User: The target is a DUF721 domain-containing protein from Gammaproteobacteria, possibly just one domain of it.

Target sequence: MAVEFNRVKEGEFLRLLKTRAINKVIANQSTERNKFHVIAIIANTQTAFTVRHGRVDELRTWRLDQLAALLNKHGVTRFDVQMRGYSDSKK

Starting nanobody: ELQLVESGGGLVQAGGSLTVSCAASGFTFSNYNMGWSRQAPGKERELVAGIIVEGIANYADTVKGRFTISRDNAKNTLYLQMNSLKPEDTAMYYCARALHIEAIFSNKFDYWGQGTQVTVSG

Predicted starting complex, target first:
């Protein structure tokens, strides 16, 4: 089953956090170890949003503490953190 | 040992359908975002579709509405259902693993399989 995954500007993302029923919020570790992308999954729609920069086609990143503060300010009281594993499956 | 093994490629007439599959081993499949890339002769590898652990998908504009990515975590298998195939879809199709969500938008996957050839005639 295909679902839709949208990249939106931060303002729209924050609006969605306040106006839509959220199933799950995820902080996904970026290529920089101390920076994270954010994902929100909308309940019952199989739709997700993440944040891109306003004028560039790159996903926005935050330090984890900054992201947590931003999310908490907008009503999020729990979220998952998906960290990049160090495991090397090549041998 | 990490392996991604694609299968199901072949020759299909324009307008036809085909499903390619990817068998994953050597890592906990259900913990990783995954995707499909493709490469036509003389062109750079490009993103086709990606899917996160939670089952939500992203598609390249050129395949949106025609292709469906899916995963079966119990079988450690990734699928790509391709409908309404066009000659421009002719390419080697690669299963890919993503360490970062950006990969499913930008083709920056961390591992690719050997690929399966899809050829669309007509």
């Amino acid at each position: 089953m295909a679902v839709e995954f949208n990249r939106v500007k931060e303002g729209e993302f924050l609006r969605l956090l306040k106006t839509r029923a959220i199933n799950k919020v995820i902080a996904n570790q970026s290529t920089e170890r101390n920076k994270f992308h954010v994902i929100a999954i909308i309940a019952n729609t199989q739709t997700a949003f993440t944040v891109r920069h306003g004028r560039v086609d790159e996903l926005r990143t935050w330090r984890l503490d900054q992201l947590a503060a931003l999310l908490n300010k907008h009503g999020v009281t729990r979220f998952d953190v998906q960290m990049r594993g160090y495991s090397d499956s090549k041998k | 040992e990490l392996q991604l093994v694609e299968s199901g490629g072949g020759l299909v007439q324009a307008g036809g359908s085909l499903t390619v599959s990817c068998a994953a081993s050597g890592f906990t499949f259900s913990n990783y975002n995954m995707g499909w890339s493709r490469q036509a002769p003389g062109k750079e590898r490009e993103l086709v579709a990606g899917i996160i652990v939670e089952g939500i998908a992203n598609y390249a504009d050129t395949v949106k509405g025609r292709f469906t990515i899916s995963r079966d975590n119990a079988k450690n298998t990734l699928y790509l259902q391709m409908n309404s195939l066009k000659p421009e879809d002719t390419a080697m199709y690669y299963c890919a693993r993503a360490l970062h969500i950006e990969a499913i938008f930008s083709n920056k996957f961390d591992y690719w399989g050997q690929g399966t050839q899809v050829t669309v005639s007509g």

What is the site like?

Advisor: It spans strands bearing hydrophobic target residues such as F5, I39 and I41, and loops carrying S30, L59 and R84. All structures and binding changes here are a model's predictions, not observations. Numbering runs sequentially along each chain, without an antibody scheme. Each step is compared with the reference, the best design so far.

User: What does I56V do in the binder's CDR2?

Advisor: I56 lies against target F5, I41, Q46 and A48. The prediction is about level, so the reference stays. Valine keeps those neighbours and adds T47, suggesting that a slightly smaller branched side chain suffices.

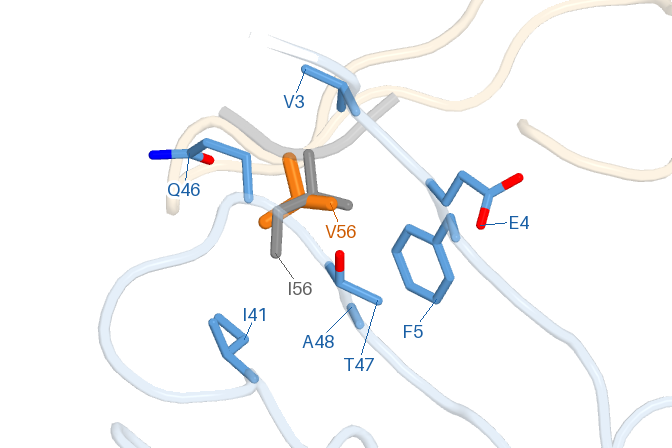
I56V near target F5, I41 and A48, with the old side chain gray, the new one orange and target residues blue. The close-ups each come from a single predicted structure, whose polar contacts are dashed; a bond that most other predictions lack is treated as absent in the text.

User: And F105P, in CDR3?

Advisor: F105 touches target F5, R7, T50 and L59. The variant comes out far behind in the prediction. The model cannot place it reliably, so there are no contacts to interpret; losing the ring and constraining the backbone may both matter.

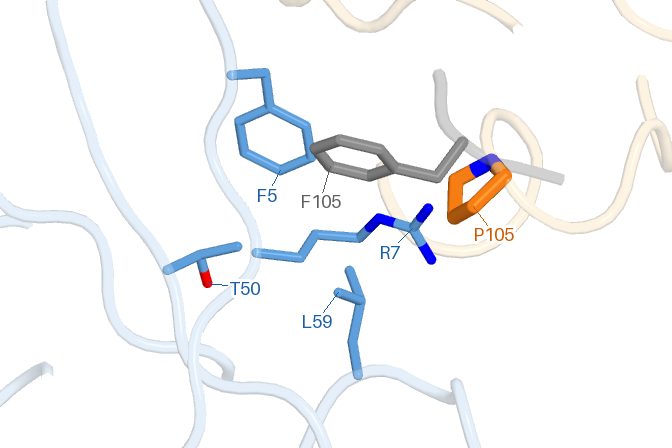
F105P with target F5, R7, T50 and L59.

User: What about E102I in the same loop?

Advisor: E102 rests against target L59. With isoleucine, the model finds binding less likely. The L59 contact persists, so contacts don't explain the drop; perhaps this spot suits a polar side chain.

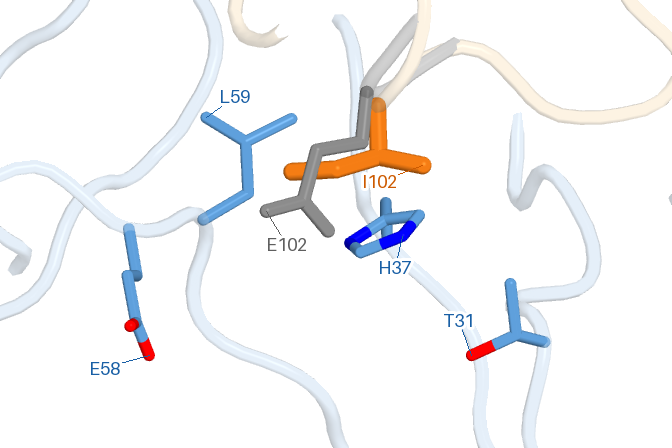
E102I beside target T31, H37 and L59.

User: How does H100F fare?

Advisor: H100, in CDR3, hydrogen-bonds to the backbone of target Q29 and S30 and touches S30, T31 and R84. The change comes out ahead in the prediction and becomes the reference. Phenylalanine gives up those hydrogen bonds but keeps the packing and reaches target Y86, which plausibly suits a larger, nonpolar ring.

The pose also shifts, which may contribute. Binder N31 and E54 gain hydrogen bonds to target R84 and N28 respectively, while some packing disappears, including binder I101 against target F5.

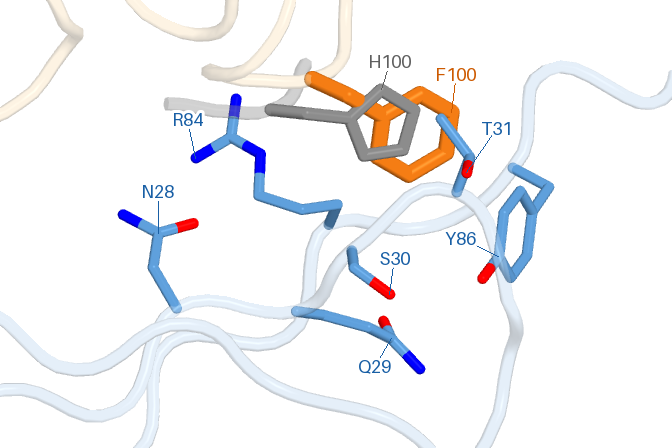
H100F among target S30, T31, R84 and Y86.

User: What happens with F105W?

Advisor: F105 now contacts target F5, R7 and L59. By the model, tryptophan makes binding far less likely. It keeps these partners and adds T50, but binder E54 loses its bond to target N28 and binder I56 leaves target E4 and I41. The bulkier ring may unsettle the wider interface.

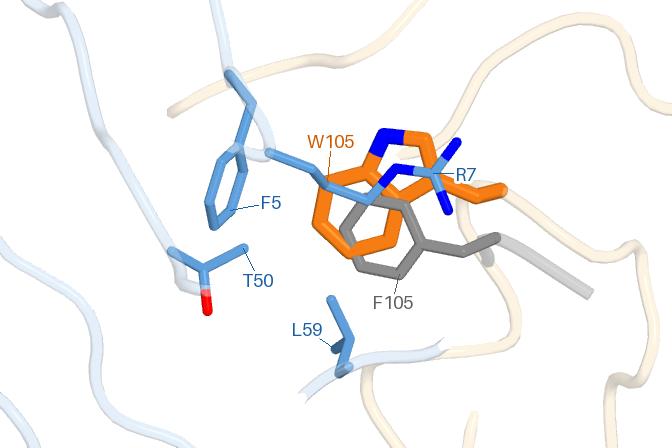
F105W with target F5, R7, T50 and L59.

User: And F105A?

Advisor: This removes the ring lying against target F5, R7 and L59, and the design falls far behind in the prediction. Alanine makes no lasting contact, and binder I101 and I104 lose target N28 and F5 respectively. The ring probably helps seat the surrounding loop.

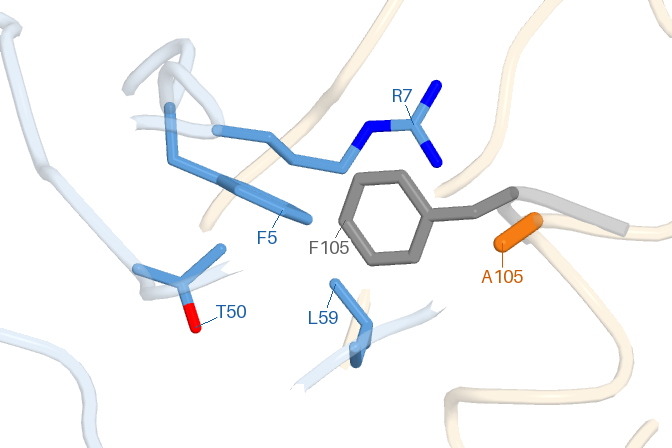
F105A beside target F5, R7, T50 and L59.

User: What does I52V do?

Advisor: I52, in CDR2, leans on target F5. Predicted binding is essentially unchanged, and the reference keeps isoleucine. Valine still reaches F5, so the extra carbon seems dispensable.

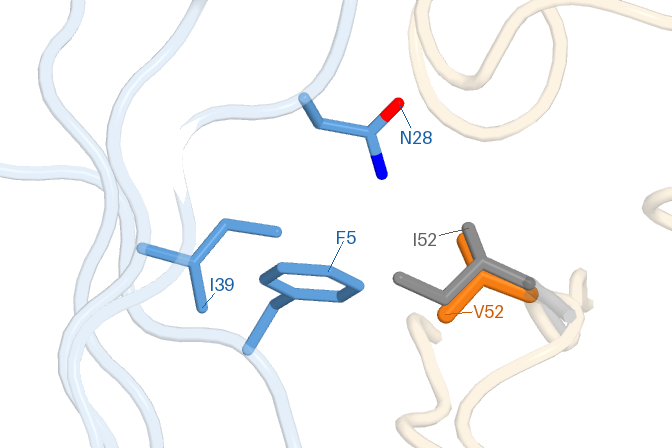
I52V near target F5, N28 and I39.

User: How about F105Y?

Advisor: This adds a hydroxyl to the ring touching target F5, R7 and L59. The variant is much less likely to bind, by the model. Tyrosine retains those partners, though binder E54 loses its hydrogen bond to target N28. Contacts hardly explain so large a drop; the hydroxyl may be costly to fit or bury.

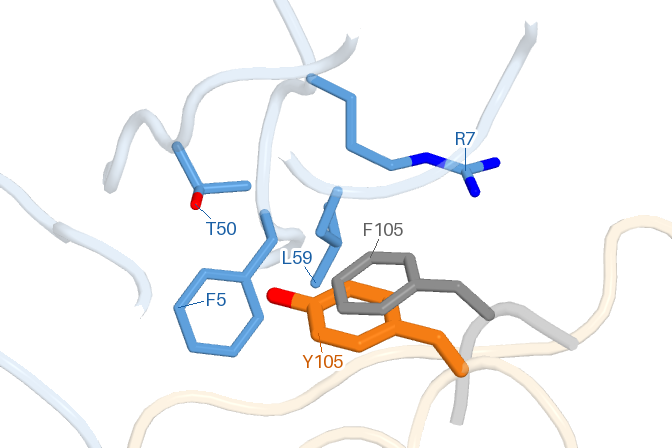
F105Y with target F5, R7, T50 and L59.

User: What comes of L99R?

Advisor: L99, in CDR3, lies against target R84 and hydrogen-bonds to it through its own backbone. Arginine moves ahead in the prediction and joins the reference. It keeps both interactions and adds a hydrogen bond to R84's backbone, which may explain a gain despite their like charges. Binder V53 also meets target R84 and binder F100 meets target Q29, while binder N31 loses its R84 bond.

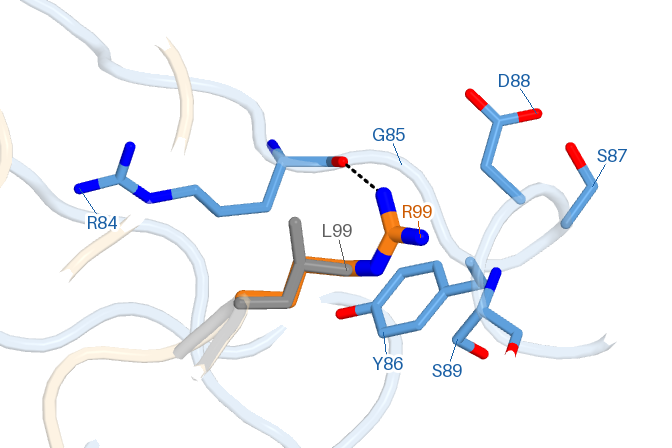
L99R beside target R84, G85 and Y86.

User: And V53T/R99L together?

Advisor: V53, in CDR2, and R99 both touch target R84, with R99 also hydrogen-bonding to it. The prediction puts the pair far behind. Threonine only grazes target Q82, and leucine retains just its backbone bond to R84. Undoing the previous step probably accounts for some of the loss; threonine's share is not isolated.

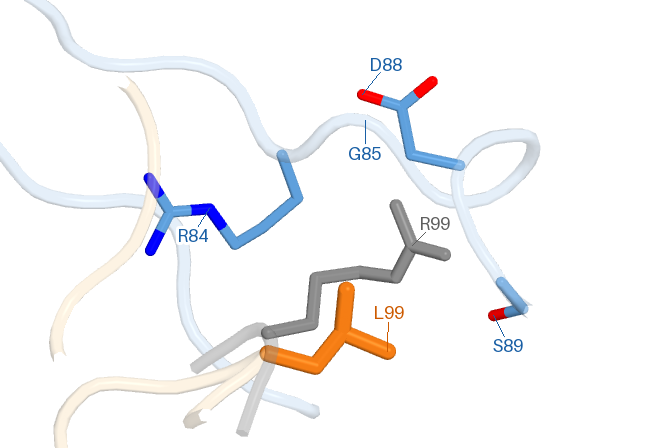
R99L near target R84, G85, D88 and S89.

User: What about N33E/F100M?

Advisor: N33, in CDR1, brushes target R84, while F100 contacts target Q29, S30, T31, R84 and Y86. Binding becomes far less likely in the model. Glutamate finds no stable partner, methionine keeps only T31 and R84, and binder E54 loses a salt bridge to target R84. Losing the ring's broad surface may hurt, but either change could be responsible.

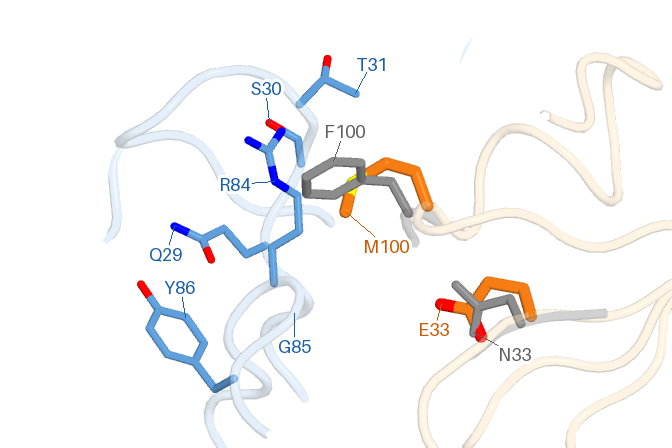
N33E/F100M with target S30, T31, R84 and Y86.

User: How does I101P do?

Advisor: I101, in CDR3, sits against target N28, H37 and L59. Proline lands far behind in the prediction. Only the N28 contact remains, suggesting that its short, rigid ring cannot span this patch.

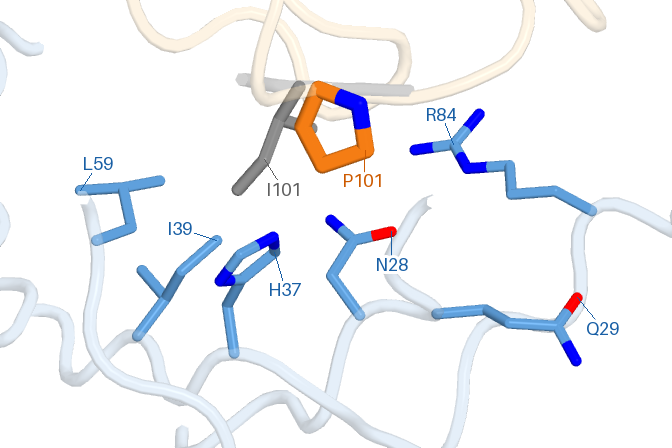
I101P near target N28, H37 and L59.

User: And I56W?

Advisor: I56 now touches target V3, E4, F5, I41 and A48. The model makes this variant much less likely to bind. Tryptophan trades E4 for I39, and binder E54 and Y59 lose target I26 and E4 respectively. Although binder K64 gains a salt bridge to E4, the large ring probably disturbs how CDR2 sits.

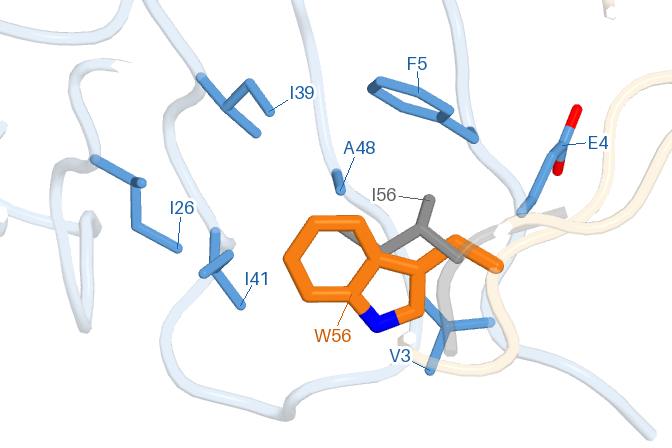
I56W among target V3, F5, I39, I41 and A48.

User: What does Y59R/I101M do?

Advisor: Binder Y59, in CDR2, rests on target E4, and I101 on target N28, H37 and L59. The pair comes out ahead in the prediction and is carried into the reference. Arginine forms a salt bridge with E4, while methionine keeps isoleucine's partners and adds target F5 and I39. Charge pairing and flexible hydrophobic reach could both help, but neither can be credited alone.

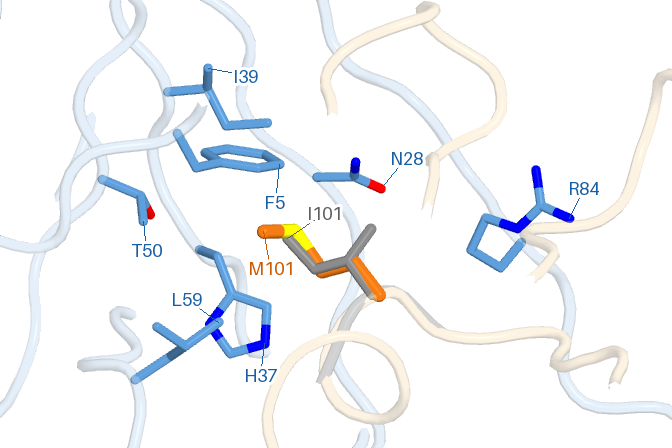
I101M with target F5, N28, H37, I39 and L59.

User: What about A57G/F105V?

Advisor: A57, in CDR2, hydrogen-bonds backbone to backbone with target V3 and F5; F105 touches target F5, R7 and L59. This step trails far behind in the prediction. Glycine preserves the backbone bonds, but valine loses F5. That fits the other replacements of F105, though glycine's flexibility may also cost something.

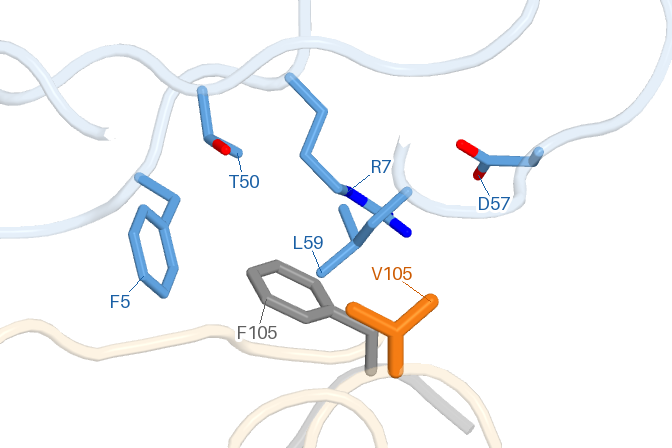
F105V beside target F5, R7 and L59.

User: And A57T?

Advisor: A57 pairs with the backbone of target V3 and F5. Threonine is about as likely to bind, by the model, so the reference stands. It keeps the pairing and adds a hydrogen bond to V3's backbone, perhaps merely replacing one with water.

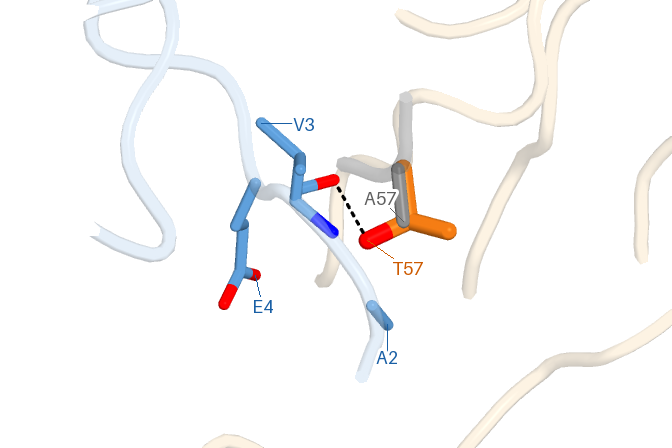
A57T near target A2, V3 and E4.

User: Which design is best overall, and what does this target want?

Advisor: The best carries Y59R/L99R/H100F/I101M. It comes out far ahead of the start in the prediction, with a confidently modelled interface.

Final sequence: ELQLVESGGGLVQAGGSLTVSCAASGFTFSNYNMGWSRQAPGKERELVAGIIVEGIANRADTVKGRFTISRDNAKNTLYLQMNSLKPEDTAMYYCARARFMEAIFSNKFDYWGQGTQVTVSG

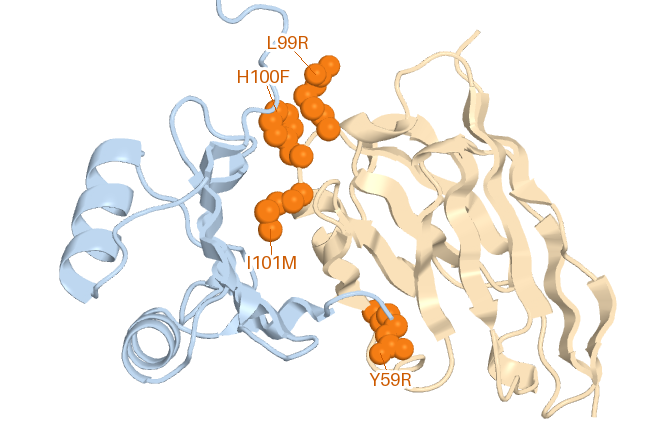
The final complex, with the target pale blue, the binder pale orange and the Y59R/L99R/H100F/I101M side chains as orange spheres.

In the binder's CDR3, the predictions favor phenylalanine at 105 against target F5, R7 and L59, phenylalanine at 100 against target S30, T31, R84 and Y86, and arginine at 99 bonding to target R84's backbone. They prefer glutamate to isoleucine at 102, where it ends up hydrogen-bonding to target T31 and H37. Methionine at 101, reaching target F5 and I39, is favored together with arginine at CDR2 position 59, opposite target E4.

Elsewhere in CDR2, modest branched hydrophobic side chains suit 52 and 56 around target F5, while 57 pairs through its backbone and accepts alanine or threonine. The predictions argue against tryptophan at 56, proline at 101 and every replacement tried at 105, even aromatic ones.